# Side-chain replacements in a nanobody against a prophage transcriptional regulator

Target, a prophage transcriptional regulator from Betaproteobacteria (possibly a single domain of it): MPHDEYVLVPRLAVKASAGNGKLVWQVDEKGQRQAFRKAWLERLGMKPEYAATIVADGMSMAPRIEDGDSLVVNYKEHTIASGKVYVFTFAYELFIKRLYRGTDAVRVVSDNPDKSRYPDWQIPAERLNDLTVIARVVAVSGAI

Starting binder, a nanobody of 112 residues: EVQLVESGGGLVQAGGSLRLSCVASGITFDLNLMAWYRQPPGNERDWVATIIGDSISYADSVKGRFTVSRDNAKNTLYLQMNSLEPEDTATYYCWDIRRQIWGQGTLVTVSS

Structure prediction before any mutation:
Amino acid sequence: MPHDEYVLVPRLAVKASAGNGKLVWQVDEKGQRQAFRKAWLERLGMKPEYAATIVADGMSMAPRIEDGDSLVVNYKEHTIASGKVYVFTFAYELFIKRLYRGTDAVRVVSDNPDKSRYPDWQIPAERLNDLTVIARVVAVSGAI
Amino acid sequence: EVQLVESGGGLVQAGGSLRLSCVASGITFDLNLMAWYRQPPGNERDWVATIIGDSISYADSVKGRFTVSRDNAKNTLYLQMNSLEPEDTATYYCWDIRRQIWGQGTLVTVSS
């Protein structure tokens, strides 16, 4: 069997800090891992060691991302490219949303077409220092 | 279950004031990322104000007349509405942006 075909991808863990309530994140080296082909991760445009997984919560990014889906993320990619999906924190809250970088704001978009329930909103320029991009979402898997 | 319940709506004459409340209940909440919206009769839901931590943004149509405040100890968000105009007639909703949860709304009617 060819060696080095697979990598075990760790879970991205997000926790509230006990001291100030801010969210902190880390790669969970000791927790559950998922196997992926290195070549597949490389075709997604990342080094395999930059890959992590996180579980989606809620239906705001449906239909492509549904509650409980496993997401493959690049946790070394922190620059917003408009139209991509990111894991980020803002105002001590964790989000998985599509981001659009404008001149004076970041527009936050839920992919669910029910815009009465999931309207777009913005992070104004004066609050961008409260925005921390953790990772870019590059793939999704889930039950059918 | 996490719920938002608005109250304080009613009938008021133009130029009058009302104070709306939005009480969060269920799982423990903070109110760091909230918004007020309103839906005039027969129209789409309109943005009123967004609360991000200590920063509050208002729609141009309500600036100077409406003030948002909150009491995190009571899990309550407030909307103080002054100098009300008939165009302010709407059902007012609070929105927890993080959790994508809406209240059921409270009706405000401003008569001339």
């Amino acid at each position: 069997m060819p060696h080095d075909e697979y990598v075990l991808v760790p879970r991205l863990a997000v926790k509230a800090s006990a001291g100030n309530g801010k969210l902190v994140w880390q790669v969970d080296e000791k927790g559950q891992r998922q196997a992926f082909r290195k070549a597949w991760l490389e075709r997604l445009g990342m080094k395999p060691e930059y890959a992590a997984t996180i579980v989606a919560d809620g239906m705001s990014m449906a239909p492509r991302i549904e509650d409980g889906d496993s997401l493959v993320v690049n946790y070394k990619e922190h620059t917003i490219a408009s139209g991509k999906v990111y894991v980020f924190t803002f105002a001590y809250e964790l989000f998985i949303k599509r981001l659009y970088r404008g001149t004076d704001a970041v527009r936050v978009v839920s992919d669910n077409p029910d815009k009465s329930r999931y309207p777009d909103w913005q992070i104004p320029a004066e609050r961008l220092n409260d925005l921390t991009v953790i990772a870019r979402v590059v793939a999704v898997s889930g039950a059918i | 279950e996490v719920q938002l319940v608005e109250s304080g709506g009613g009938l008021v004459q133009a130029g009058g004031s009302l104070r709306l409340s939005c009480v969060a209940s269920g799982i423990t909440f903070d109110l760091n990322l909230m918004a007020w919206y309103r839906q005039p009769p027969g129209n789409e839901r309109d943005w009123v104000a967004t609360i991000i931590g200590d920063s509050i943004s208002y729609a141009d149509s309500v600036k100077g007349r409406f003030t948002v405040s909150r009491d995190n100890a009571k899990n309550t968000l407030y909307l103080q509405m002054n100098s009300l105009e008939p165009e302010d007639t709407a059902t007012y909703y609070c929105w927890d942006i993080r959790r994508q949860i809406w209240g059921q709304g409270t009706l405000v009617t401003v008569s001339s």

The site on the target combines strand residues F90, E93, F95, K97, W121, Q122 and P124 with loop residues S60, A91, S110 and S116 through D120, and with R127 in a helix. Numbering runs sequentially along each chain and follows no antibody scheme. Every structure and binding outcome below comes from computation, not from experiment.

At the start, the binder's L33, in CDR1, rests on target F90, F95 and W121. CDR2 meets target R127 through I52 and S55. CDR3 spans target E93, Y118, P119 and W121, while the binder's framework residue W102 lies against target R117 and P119.

## The contacts at target R127 and E93

Given S55->D in CDR2, the first design is expected to bind about as well as the starting nanobody. The binder's serine packs against target R127, and the aspartate forms a salt bridge with it. An exposed charge pair often gains little, since both partners must give up water to form it, which may explain the tie. The starting sequence remains the best design so far.

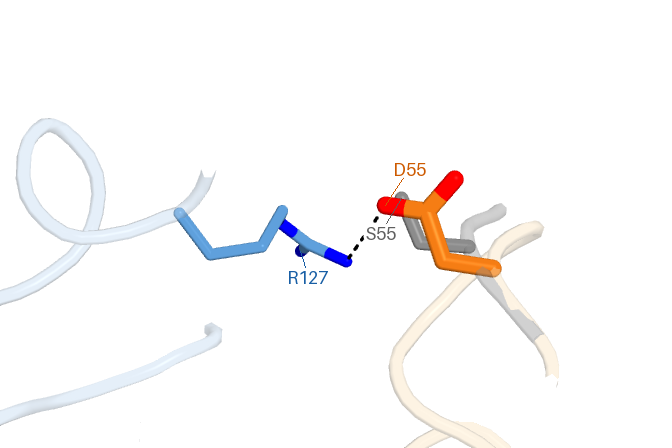
S55->D beside target R127, with the old side chain in gray, the new one in orange and the target's residues in blue. Dashes in these pictures mark polar contacts in a single prediction; the text goes by what most predictions agree on, which may be fewer bonds.

With R98->E in CDR3, predicted binding is weaker than in the best design so far. The binder's arginine lies against target E93 and makes a salt bridge with it. The glutamate variant has no reliable modelled pose, so its contacts are unknown, but repulsion between neighbouring acids is a likely cause. R98 stays.

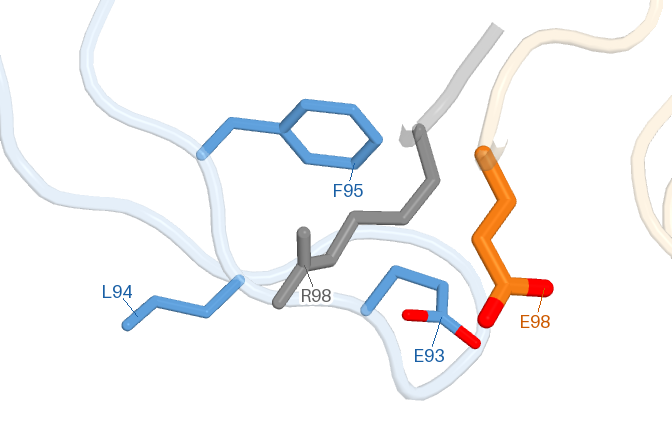
R98->E with target E93, L94 and F95.

In the S55->A design, the binder's modelled hold on the target is weaker. Alanine removes the hydroxyl from the serine that sits against target R127, and the complex can no longer be placed with confidence. Since aspartate is tolerated here, a polar oxygen near the arginine may matter, although the serine shows no hydrogen bond to it.

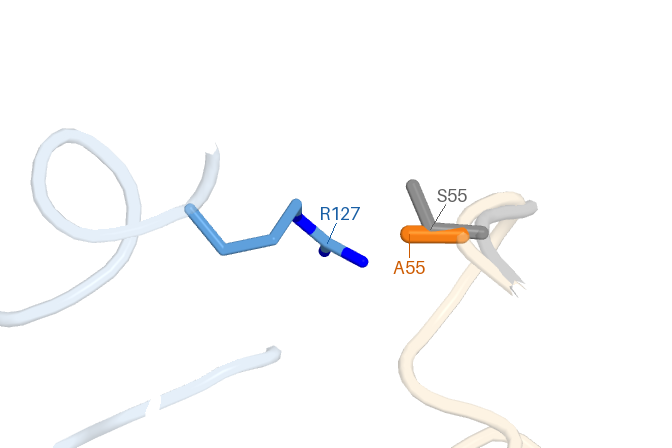
S55->A near target R127, with the variant laid onto the earlier design's pose.

Predicted binding worsens with S55->I. A branched hydrocarbon replaces the small serine beside target R127, and no dependable pose emerges. Taken together, the replacements suggest that this position suits a short polar side chain better than a nonpolar one of either size. The binder keeps S55.

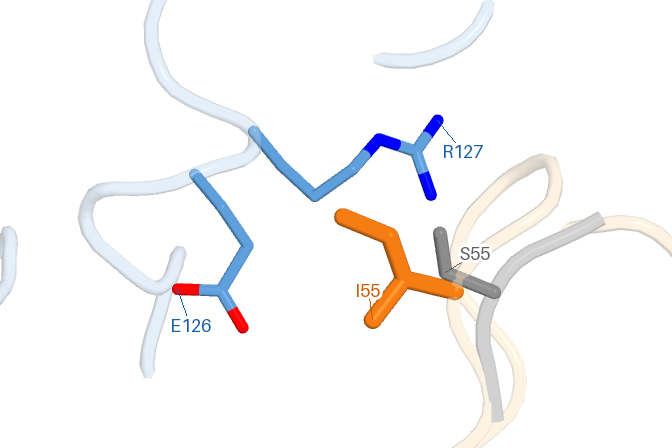
S55->I near target E126 and R127, with the variant laid onto the earlier design's pose.

## The surface around target W121 and F90

The computed call for W95->Q in CDR3 is a loss. The binder's tryptophan packs on target P119 and W121, both of which offer ring faces that suit a broad aromatic partner. Glutamine is smaller and polar, and its position on the target is uncertain. The loss of that ring packing probably accounts for the result, and W95 is retained.

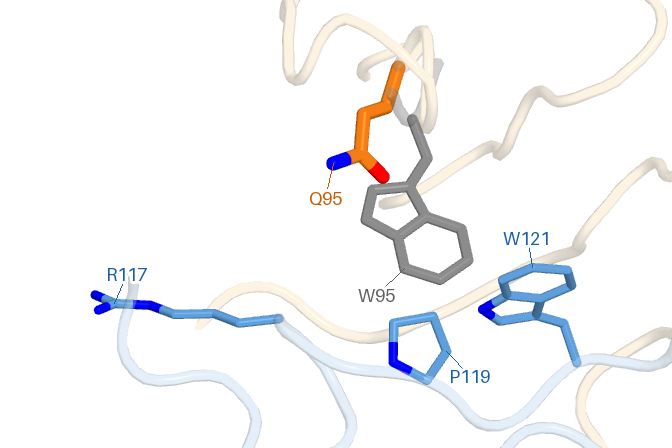
W95->Q with target R117, P119 and W121.

Given I52->Q in CDR2, the design is expected to fall short of the best so far. The binder's isoleucine touches target F90 and R127 and makes a backbone hydrogen bond with the latter. No trustworthy pose is found for the variant. Glutamine could in principle keep a backbone bond, so the likelier problem is a polar amide against the phenyl ring of F90.

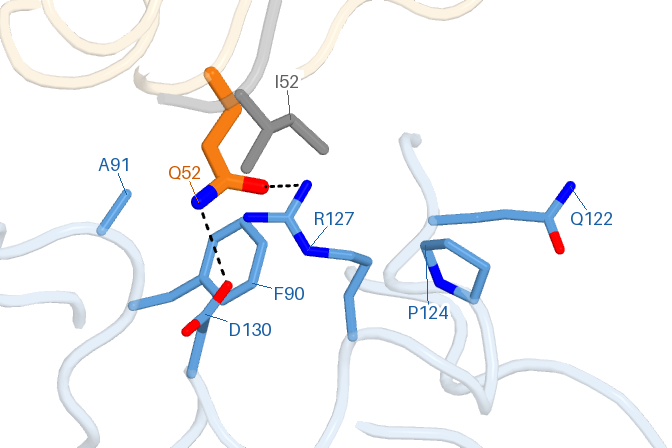
I52->Q with target F90, A91, Q122, P124, R127 and D130.

G53->E, also in CDR2, is predicted to be roughly equivalent to the best design so far. The binder's glycine only grazes target R127, whereas the glutamate lies along it and forms a salt bridge. The new carboxylate also comes close to target D130, so attraction and repulsion may cancel. The replacement is not carried forward.

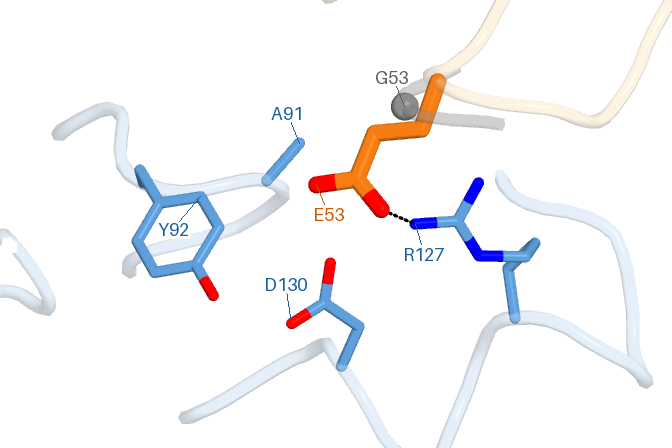
G53->E with target A91, Y92, R127 and D130.

## CDR3 near target Y118 and K97, and the CDR2 turn

In the Q100->M design, the predicted hold on the target is weaker. The binder's glutamine, in CDR3, packs on target Y118. Methionine has a similar length but lacks the polar tip, and the variant yields no convincing pose. With target S60 and K97 nearby, this spot may need a hydrogen-bonding group as well as contact with the ring.

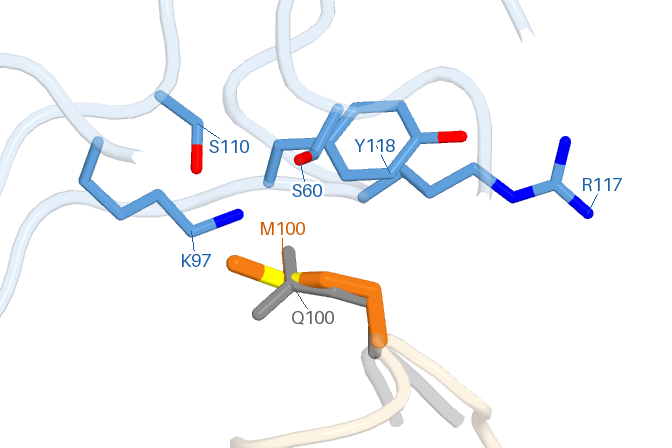
Q100->M with target S60, K97, S110, R117 and Y118.

Modelled binding worsens with G53->P. The binder's glycine makes very little contact with target R127, so lost packing hardly explains the result, and the proline variant has no settled pose to inspect. Because glutamate fits here, a side chain as such seems acceptable. Proline more likely restricts the CDR2 backbone right beside binder I52.

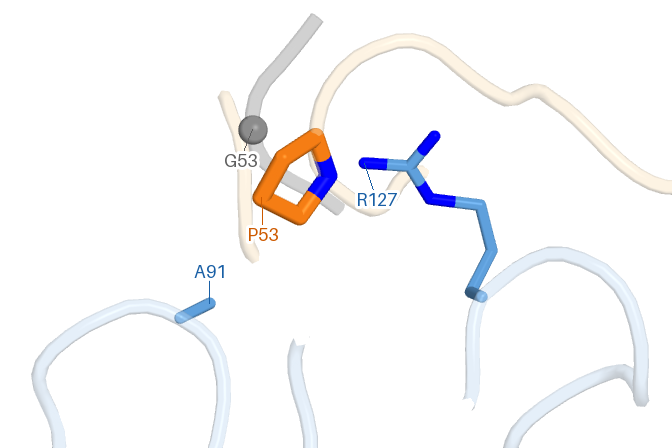
G53->P with target A91 and R127.

For I97->K in CDR3, the prediction is a loss of binding. The binder's isoleucine sits on the ring of target W121, and the lysine variant cannot be reliably positioned. Lysine would bring a charge onto a nonpolar surface, not far from the target's own K97, and either feature could be costly. The binder keeps I97.

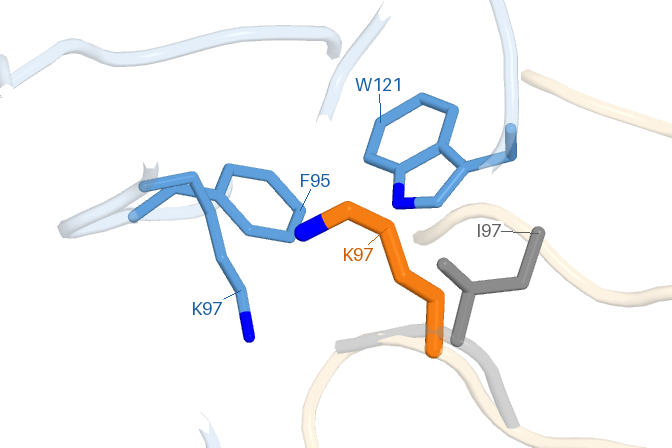
Binder I97->K near target F95, K97 and W121, with the variant laid onto the earlier design's pose.

Given Q100->R, the design is expected to bind less well than the best so far, which is still the starting sequence. A longer, positive side chain replaces the glutamine on target Y118, and the resulting pose is uncertain. Target K97 and R117 both lie in this region, so an unfavorable meeting of positive charges is a reasonable inference.

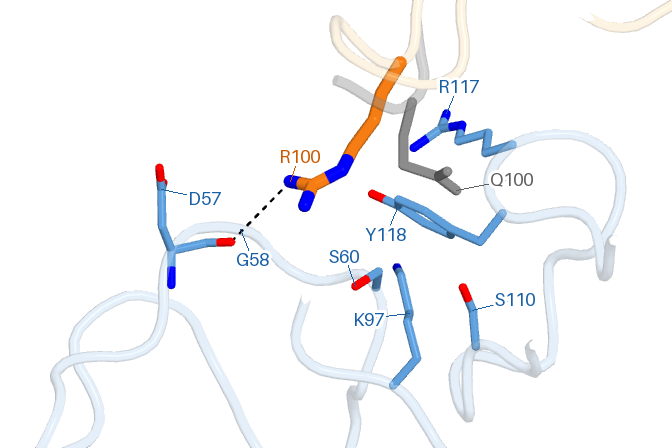
Q100->R with target D57, G58, S60, K97, S110, R117 and Y118.

## From target F90 across to S60

With I52->M, predicted binding is far stronger than in the best design so far. The binder's isoleucine packs on target F90 and R127. Methionine keeps the F90 contact and the backbone hydrogen bond with R127, but its side chain now rests on target W121 and P124 instead of the arginine. Meanwhile, binder L33 loses its contact with W121.

A flexible, unbranched, nonpolar chain seems to reach farther into this ring-lined patch. Glutamine has similar reach and fares poorly, which suggests that hydrophobic character matters along with shape. M52 is carried forward in the new best design so far.

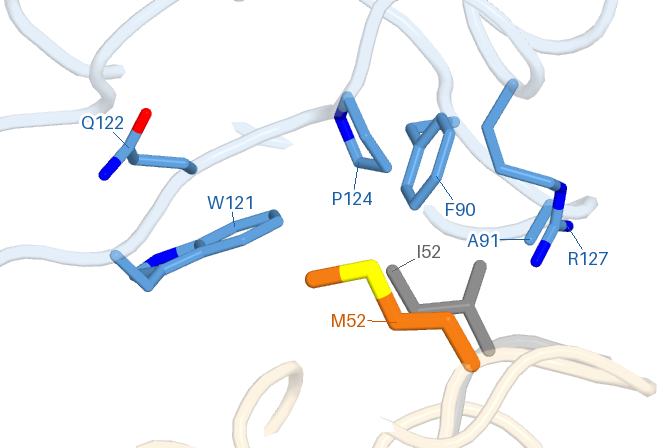
I52->M with target F90, A91, W121, Q122, P124 and R127.

In the Q100->E design, built on M52, the computed hold on the target is stronger. In this background the binder's glutamine packs on target S60 and Y118. Glutamate stays on Y118, hydrogen bonds with S60 and forms a salt bridge with target K97.

The shape scarcely changes, so the gain probably comes from the negative charge. That reading fits the losses with nonpolar methionine and positive arginine at this position. The best design so far now carries M52 and E100.

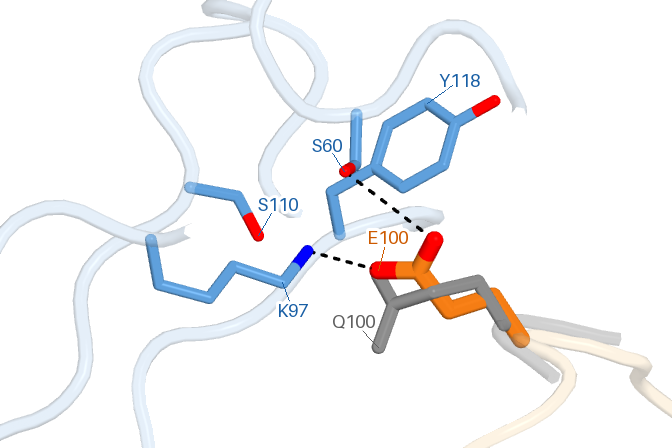
Q100->E with target S60, K97, S110 and Y118.

## CDR3 and CDR1 along target E93 and F95

When R98->E is made in this background, predicted binding worsens. The binder's arginine now packs on target E93, L94 and F95, with a salt bridge to E93 and a hydrogen bond to the L94 backbone. Glutamate still touches E93 and F95, but it loses both polar bonds and places its charge close to that of E93. The model thus supports the repulsion suspected earlier, and the replacement is dropped.

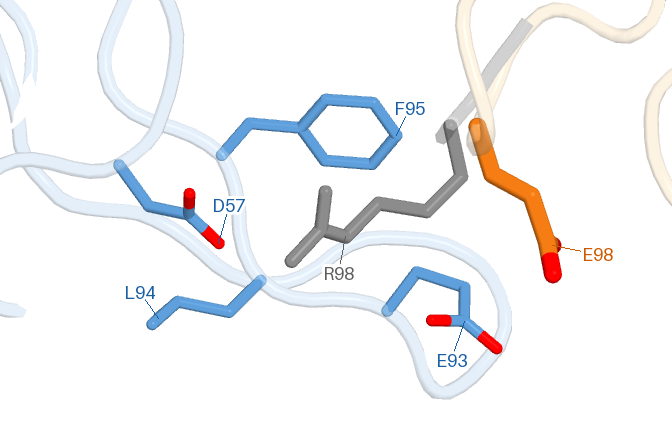
R98->E with target D57, E93, L94 and F95.

The computed call for L33->Y in CDR1 is essentially no change. The binder's leucine packs on target F90, A91, E93 and F95. Tyrosine keeps F90 and A91, leaves E93 and F95, and makes a hydrogen bond with target D130.

The rest of the interface shifts as well. Binder M52 trades its backbone bond with target R127 for packing against it, and binder S55 touches target E126. Binder R98 loses its salt bridge with E93 but bonds to the target's A91 backbone. These gains and losses appear to balance, and L33 stays.

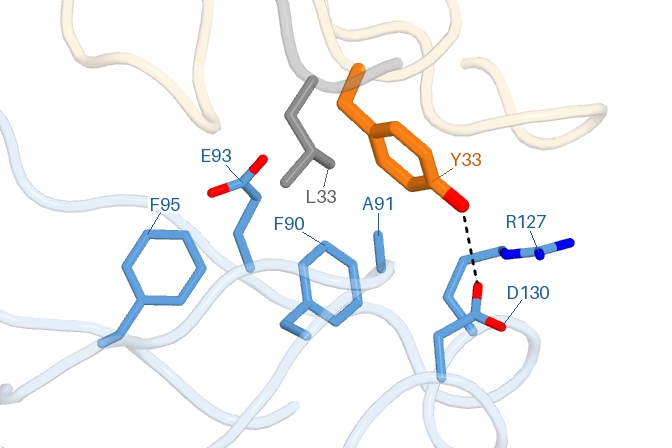
L33->Y with target F90, A91, E93, F95, R127 and D130.

Given R98->K, the design is expected to roughly match the best so far. The binder's lysine preserves the salt bridge with target E93 and the packing on E93 and F95. It gives up the arginine's contact with target L94, including the backbone hydrogen bond, which therefore seems to contribute little. The replacement is not kept.

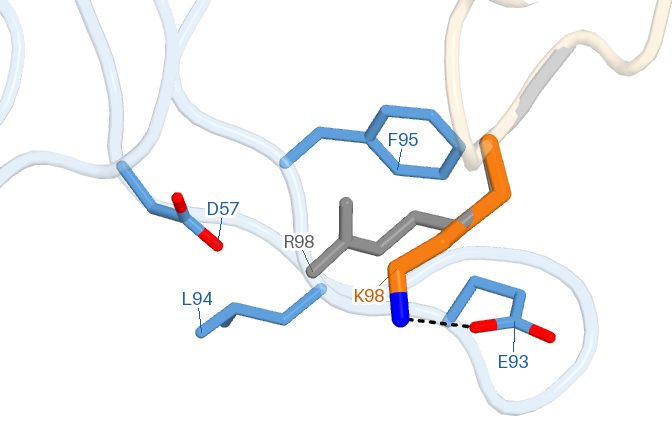
R98->K with target D57, E93, L94 and F95.

With R98->A, predicted binding is stronger than in the best design so far. The binder's alanine still packs on target E93 and F95, but both the salt bridge and the bond to the L94 backbone are gone, so its own contacts do not explain the gain. In this design the neighbouring binder R99 forms a salt bridge with E93, which may make a long positive side chain at 98 unnecessary.

The glutamate losses at this position are then better read as the cost of a like charge than of a missing arginine. A98 is carried forward.

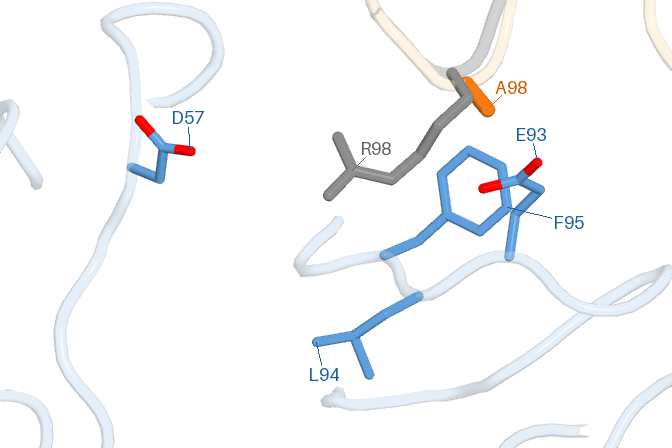
R98->A with target D57, E93, L94 and F95.

## What this target wants from a binder

The best design overall combines I52->M, Q100->E and R98->A. It is predicted to bind far better than the start, and its interface is modelled with confidence.

Final binder: EVQLVESGGGLVQAGGSLRLSCVASGITFDLNLMAWYRQPPGNERDWVATIMGDSISYADSVKGRFTVSRDNAKNTLYLQMNSLEPEDTATYYCWDIAREIWGQGTLVTVSS

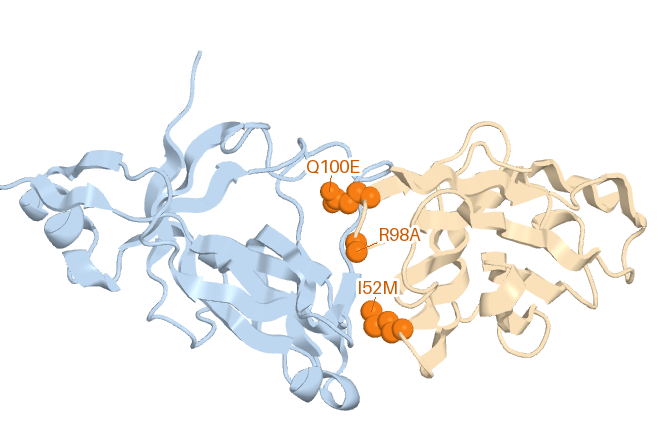
The whole final complex, with the target in pale blue, the binder in pale orange and the side chains that differ from the start as orange spheres.

The predictions favor nonpolar cover for the target's F90, F95, P119 and W121. Binder M52, the source of the largest predicted gain, reaches F90 and W121 while keeping a backbone hydrogen bond with target R127. Binder W95 covers P119 and W121, I97 adds to W121, and L33 lies on F90 and F95, where a switch to tyrosine brings no net benefit. The binder's framework also takes part, with Y37 on target P119, R45 on target S116, and W102 on P119 and R117, whose backbone it bonds to. Those framework positions are untested by replacement.

Around this core, the predictions favor an acid at binder position 100, where it meets target K97 and S60 while resting on Y118. At binder position 98 they favor small, neutral alanine, with R99 supplying the partner for target E93. Binder position 55 suits a short polar residue, and extra salt bridges to target R127 from 53 or 55 add no clear advantage.

The replacements to avoid, on these predictions, are polar or charged ones at binder positions 52, 95 and 97, nonpolar ones at 55, proline at 53, an acid at 98, and a nonpolar or positive side chain at 100.